# Designing a minibinder against YcgZ

The binder covered a largely helical surface of YcgZ, a two-component-system connector protein from an unclassified Erwinia. Leucines, valines and a methionine made much of this surface hydrophobic, with polar and charged side chains set among them.

Target sequence: MRQSGHESENAENHSHFISSPSLPSQQETMGKIVVEILRSGEPLNRKSLCARLLGHLEAASSQEQERHYHQLIELLFGRT

Starting binder, 71 residues: QEEELLLLLEGFFAAVIRETEGNPEEAIEAAAIVMDFLEEFLKSNGISGKSAKSYLRKFRKKYREIRRKAS

Backbone model:
């Protein structure tokens, strides 16, 4: 698979861009993640959305961040 | 439960518009893709029939607003 090497730079730019004073709302987080997926060229589906949310949950640095992403995952996917 | 999910989905359209502000072509395409995703997502959460039609109508209305602002 040919990759131009943009993925690493893309991740850095997105982190820098997101500098709000507090945790975003659930709606804001969803919008940002969805746009991240679309801009990456990946299809938007349950699998890609769940993978991104899980990635953010694993990267969470505080208990508040963990709860934030966990609640989103439960709300979106906990009804299987 | 259903209320919480709906509020989440409504606000997430607004956030997509905000993230693509200044790039109306991207906003239109993103909204269309999100509409398709939400249809399947509502069905998988057991929201079907009249309830699903009501929510999809709300999302389609927001999509038209995005298109109108882009034109």
């Amino acid at each position: 698979m040919r990759q131009s090497g943009h993925e690493s730079e893309n991740a850095e730019n997105h982190s820098h861009f997101i500098s709000s004073p507090s945790l975003p709302s659930q709606q804001e987080t969803m919008g940002k993640i969805v746009v991240e997926i679309l801009r990456s060229g990946e299809p938007l589906n349950r699998k890609s959305l769940c993978a991104r949310l899980l990635g953010h949950l694993e990267a969470a640095s505080s208990q508040e961040q963990e709860r934030h992403y966990h609640q989103l995952i439960e709300l979106l996917f906990g009804r299987t | 439960q259903e209320e919480e999910l709906l509020l989440l989905l409504e606000g997430f359209f607004a956030a997509v518009i905000r993230e693509t502000e200044g790039n109306p072509e991207e906003a239109i395409e993103a909204a269309a893709i999100v509409m398709d995703f939400l249809e399947e997502f509502l069905k998988s959460n057991g929201i079907s029939g009249k309830s699903a039609k009501s929510y999809l109508r709300k999302f389609r209305k927001k999509y038209r607003e995005i298109r109108r602002k882009a034109s």

The binder's first helix lay along target residues Gln26 to Val35 and also reached Leu75 and Leu76. Its second helix met the target from Leu38 to Leu49 and around Leu76. All structures and binding outcomes described here were computed rather than measured. A script chose the replacements, making each in the best design so far.

## Trial 1. Binder positions 5 and 30

The first trial put glutamine in place of Leu5, which rested against target Leu75, and leucine in place of Ala30, which grazed target Leu38. The variant scored about level with the start and was not kept.

Gln5 stayed against target Leu75 and hydrogen-bonded to the backbone of Leu75 and Leu76, while Leu30 settled onto target Leu38. Binder Val16, however, lost contact with target Gly31 and Val34, so gains and losses may have cancelled.

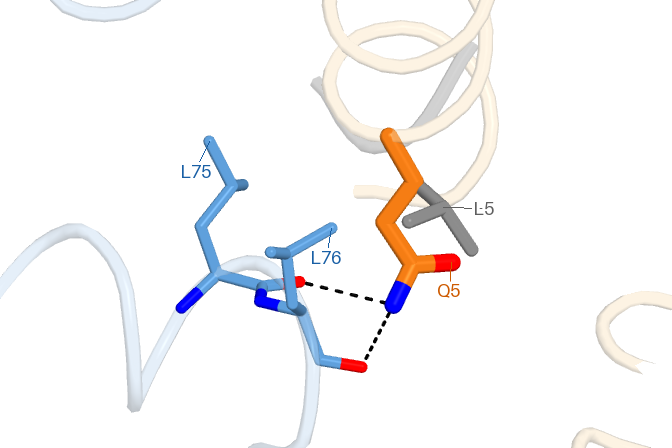
Glutamine (orange) in place of Leu5 (gray) beside target Leu75 and Leu76 (blue), with the old binder laid onto the new pose. Only one of the repeated predictions is pictured each time, with dashes for its possible hydrogen bonds; a bond that most other predictions lack is treated as absent in the text.

## Trial 2. Binder positions 26 and 44

In the second helix, aspartate went in place of Glu26 and proline in place of Ser44. Glu26 had formed a salt bridge with target Arg39, and Ser44 a hydrogen bond to target Arg46. The calculation strongly disfavored the pair.

No reliable binding arrangement emerged. Proline may have disrupted the helix, or the shorter aspartate may have reached Arg39 poorly.

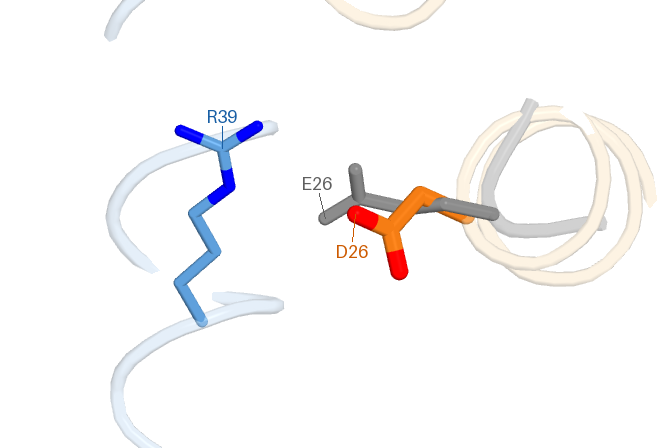
Aspartate in place of Glu26, with target Arg39.

## Trial 3. Binder positions 19 and 41

This variant carried aspartate in place of Glu19 and valine in place of Phe41. Glu19 had touched target Val35, paired with Lys32 and made a backbone hydrogen bond with Arg39; Phe41 had contacted target Arg46, Leu76 and Phe77. The design scored below the start.

Its position on the target was uncertain. Both side chains became shorter, so either might have lost useful reach.

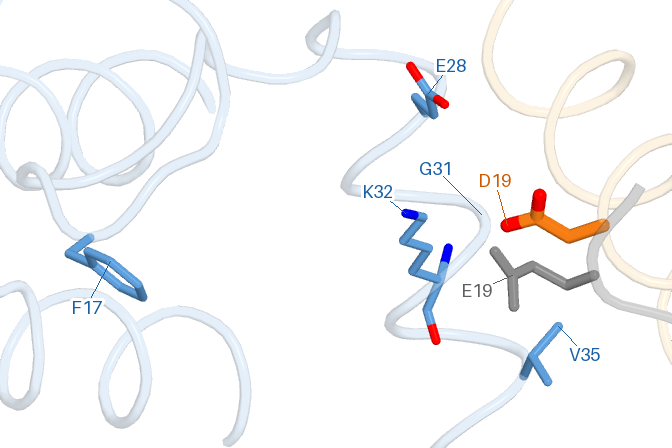
Aspartate in place of Glu19, near target Glu28, Gly31, Lys32 and Val35.

## Trial 4. Binder positions 8 and 34

Serine was tried in place of Leu8, with isoleucine in place of binder Val34. Leu8 had nestled among target Gln26, Gln27, Met30, Leu72, Leu75 and Leu76, whereas the valine only brushed the target's Val34 and Leu44. The combination was computed to be highly unfavorable.

The binder could not be placed with confidence. Small, polar serine probably left leucine's broad niche unfilled, although its effect was not isolated.

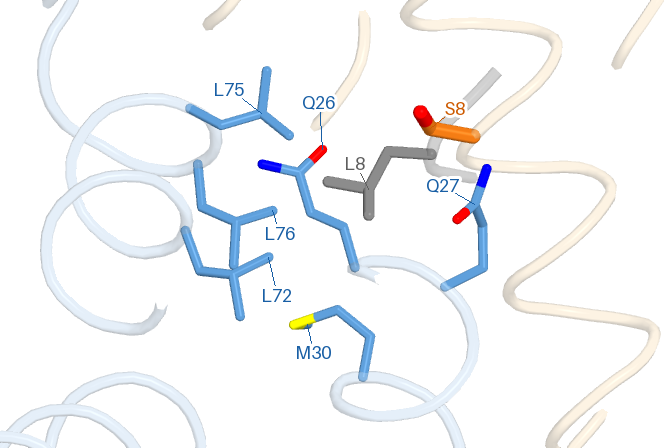
Serine in place of Leu8, among target Gln26, Gln27, Met30, Leu72, Leu75 and Leu76.

## Trial 5. Binder position 37

The sole replacement was leucine in place of Phe37, whose ring extended from the second helix to target Leu44, Asn45 and Leu49. It was disfavored by the calculation.

The new contacts were uncertain. Since leucine is also hydrophobic, the ring's size or flat shape probably mattered.

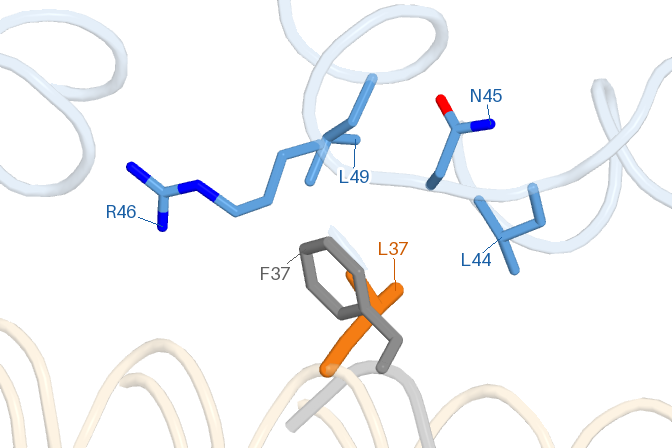
Leucine in place of Phe37, with target Leu44, Asn45, Arg46 and Leu49.

## Trial 6. Binder position 21

Glycine went in place of Glu21, a first-helix residue with no lasting target contact. The result scored far below the start.

No dependable pose was found, and direct contacts did not explain the loss. Glycine makes a backbone more flexible and may have loosened the helix.

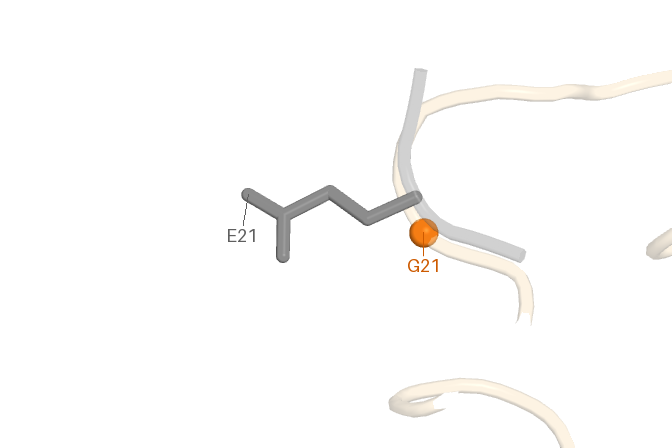
Glycine in place of Glu21, with no target residue close enough to draw.

## Trial 7. Binder positions 16 and 26

Leucine in place of Val16 was combined with lysine in place of Glu26. Val16 had sat against target Gly31, Val34 and Val35, and Glu26 had paired with target Arg39. Together they were strongly disfavored by the calculation.

The complex could not be modelled reliably. Leucine might have crowded a close approach between helices, while lysine might have repelled Arg39.

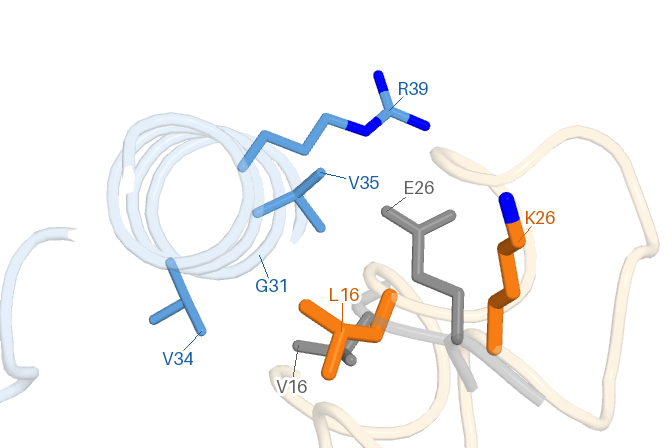
Leucine in place of Val16 and lysine in place of Glu26, with target Gly31, Val34, Val35 and Arg39.

## Trial 8. Binder position 41

This trial put tryptophan in place of Phe41, the second-helix neighbor of target Arg46, Leu76 and Phe77. The replacement was computed to be unfavorable.

The larger ring may have fitted poorly, though there was no trustworthy pose to confirm this.

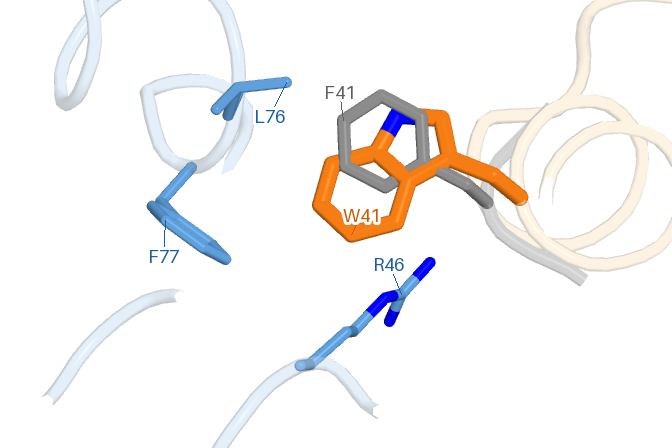
Tryptophan in place of Phe41, with target Arg46, Leu76 and Phe77.

## Trial 9. Binder positions 8 and 26

Asparagine went in place of Leu8, in the niche around target Met30, Leu75 and Leu76, and tryptophan in place of Glu26, the partner of target Arg39. The variant scored below the start.

Its binding mode remained unclear. Asparagine brought a polar group to a largely hydrophobic site, and tryptophan could not form a salt bridge; either could have been responsible.

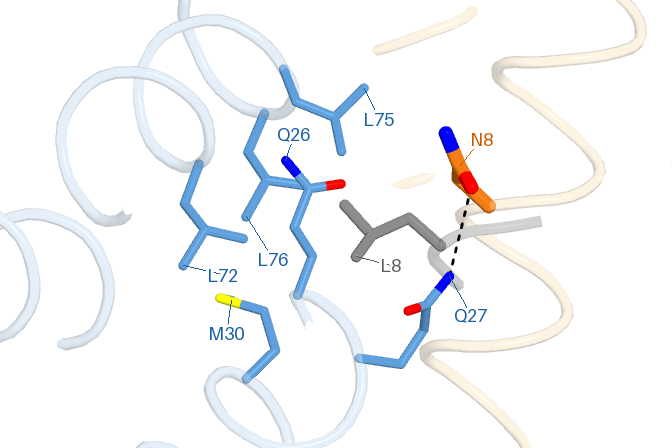
Asparagine in place of Leu8, among target Gln26, Gln27, Met30, Leu72, Leu75 and Leu76.

## Trial 10. Binder positions 4 and 19

The first helix received arginine in place of Glu4, which skimmed target Leu75, and tyrosine in place of Glu19, which contacted target Lys32, Val35 and Arg39. The calculation disfavored this pair, leaving the start as the best design so far.

New contacts could not be assigned. A rigid ring may have suited position 19 poorly, or reversing the charge near the helix's amino end may have destabilized it.

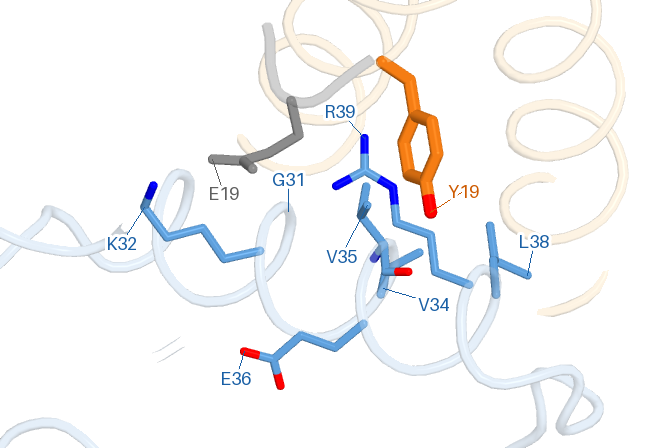
Tyrosine in place of Glu19 near target Lys32, Val35 and Arg39, with the variant laid onto the earlier design's pose.

## Trial 11. Binder position 12

Isoleucine was tried in place of Phe12, a first-helix residue lying against target Met30 and Val34. The variant scored far above the start and became the best design so far.

Ile12 retained only the Met30 contact. Binder Leu8 lost touch with target Met30, and binder Glu19 lost its backbone hydrogen bond with target Arg39. These losses did not explain the gain; perhaps the smaller side chain let the helix settle with less strain.

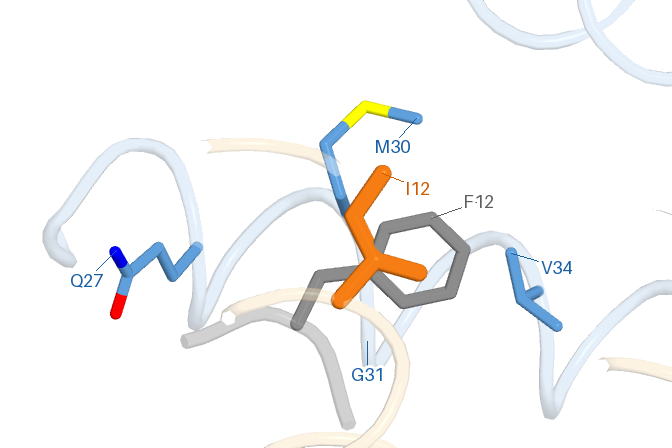
Isoleucine in place of Phe12, with target Gln27, Met30, Gly31 and Val34.

## Trial 12. Binder positions 7 and 44

Glutamine went in place of Leu7 and arginine in place of Ser44. By then, the old residues made only glancing contact with target Gln27 and Arg46, respectively. The pair was computed to be favorable and was carried forward.

Gln7 remained marginal, while Arg44 lay against target Arg46 despite their like charges. Arginines can stack their flat ends, so packing may have outweighed repulsion. Glutamine may also have suited the interface edge better than leucine, and neither replacement was tested alone.

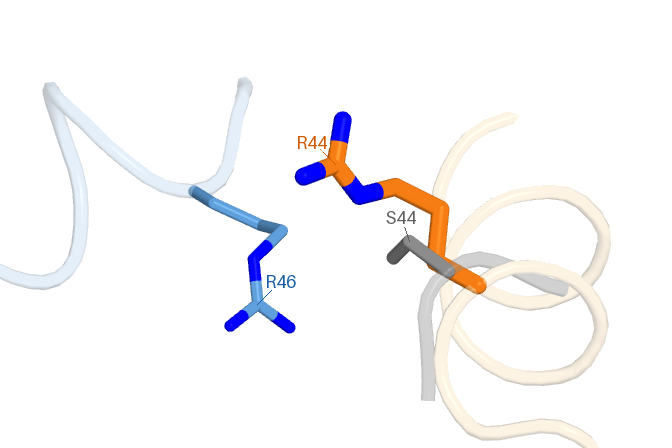
Arginine in place of Ser44, beside target Arg46.

## Trial 13. Binder positions 5 and 19

This trial put isoleucine in place of Leu5, then touching target Leu75 and Leu76, and arginine in place of Glu19, which lay against target Lys32 and Val35 but no longer formed a salt bridge. Favored by the calculation, the variant became the best design so far.

Arg19 kept both neighbors, Ile5 only brushed target Leu75 and Arg79, and binder Leu8 lost contact with target Leu72. The contacts offered no clear explanation. A long, flexible chain at position 19 may have mattered more than charge, consistent with the aspartate and tyrosine trials, but all three variants carried a second replacement.

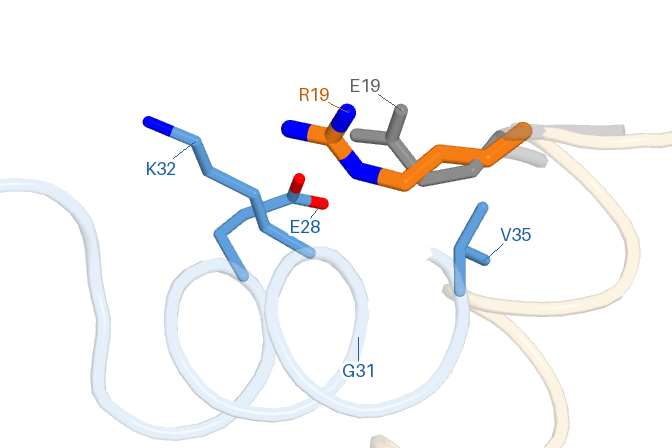
Arginine in place of Glu19, with target Glu28, Gly31, Lys32 and Val35.

## Trial 14. Binder positions 29 and 41

The second helix received glutamine in place of Glu29, which had no persistent target partner, and tyrosine in place of Phe41, by then resting only on target Leu76. The change was computed to be roughly neutral and was not retained.

Gln29 found no partner either. Tyr41 kept the Leu76 contact and hydrogen-bonded to its backbone, a bond that may merely have repaid the cost of taking the hydroxyl out of water.

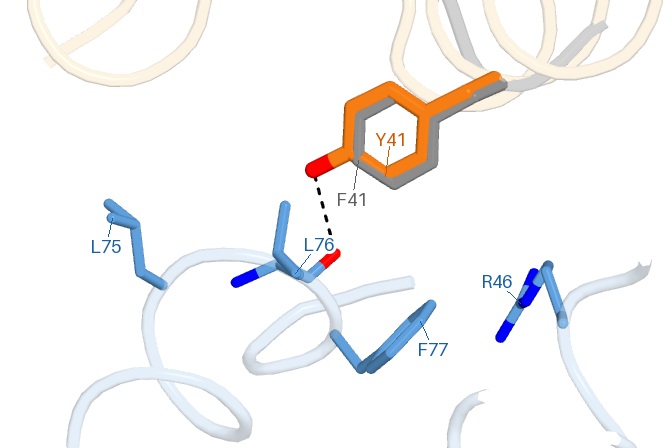
Tyrosine in place of Phe41, with target Arg46, Leu75, Leu76 and Phe77.

## Trial 15. Binder positions 9 and 47

Phenylalanine in place of Leu9, which grazed target Leu76, accompanied leucine in place of Ile47, a loop residue without a regular target contact. The variant scored far below the best design so far.

Phe9 pressed against target Leu76, while Leu47 stayed unengaged. Binder Val16, Glu26 and Glu29 gained packing against target Gly31, Arg39 and Leu38, respectively, but binder Leu8, Ile33 and Phe37 lost theirs against target Leu76, Leu38 and Leu44. The new ring may have displaced better hydrophobic contacts, though the loop replacement could also have contributed.

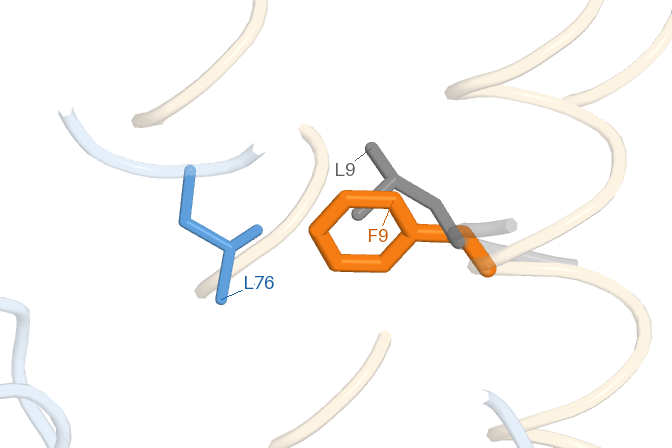
Phenylalanine in place of Leu9, beside target Leu76.

## Trial 16. Binder positions 56 and 60

Glutamate went in place of both Leu56 and Arg60, third-helix residues that made no sustained contact with the target. The calculation strongly disfavored the result.

Neither glutamate engaged the target, yet the binder shifted. Its Ile12, Arg19 and Glu26 gained packing against target Gln27, Gly31 and Arg39, while its Val16, Ile33 and Phe37 parted from target Val35, Leu38 and Leu44. The added negative charge may have disturbed the fold supporting the binding helices.

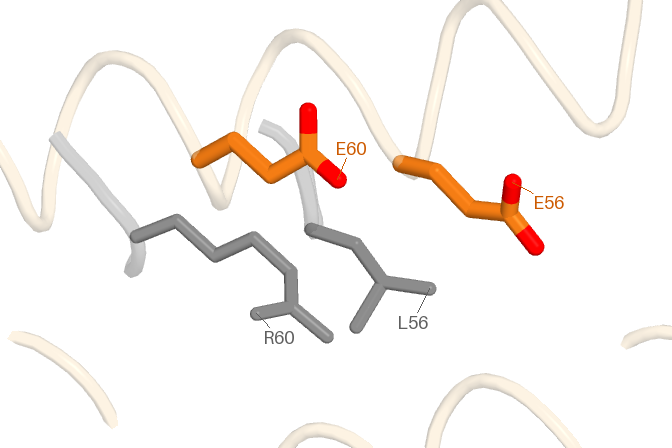
Glutamate in place of Leu56 and Arg60, with no target residue close enough to draw.

## The best design and what the target wanted

The overall best came from trial 13 and scored far above the start, with a confidently predicted interface. It carried Ile5, Gln7, Ile12, Arg19 and Arg44.

Final sequence: QEEEILQLLEGIFAAVIRRTEGNPEEAIEAAAIVMDFLEEFLKRNGISGKSAKSYLRKFRKKYREIRRKAS

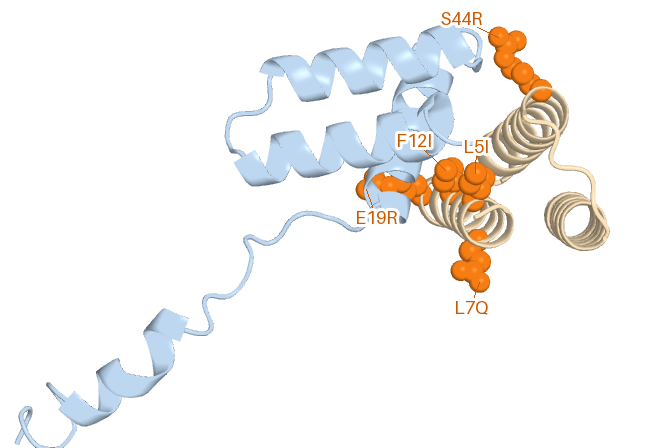
The final complex, with the target pale blue, the binder pale orange and side chains that differ from the start as orange spheres.

The predictions favored a hydrophobic face spread across two helices. On the first, aliphatic side chains carried the interface: Leu8 against target Gln26, Gln27, Leu75 and Leu76, Ile12 against target Met30, and Val16 against target Val34 and Val35. Isoleucine at position 12 was the only gain traced to a single replacement. On the second, Ile33 met target Leu38 and Leu44, Phe37 supplied a ring for target Leu44, Asn45 and Leu49, and Phe41 covered target Leu76, where tyrosine also appeared tolerable.

Around this face, the favored design paired binder Arg18 with target Glu28 and binder Glu26 with target Arg39. Its long arginines at 19 and 44 lay against target Lys32 and Arg46 despite the matching charges.

The predictions argued against leucine at binder position 37, tryptophan at 41 and glycine at 21. Less certainly, because the replacements came in pairs, they discouraged polar residues at 8, extra bulk at 9 or 16, loss of Glu26, proline at 44, and glutamates at 56 and 60 in the supporting helix.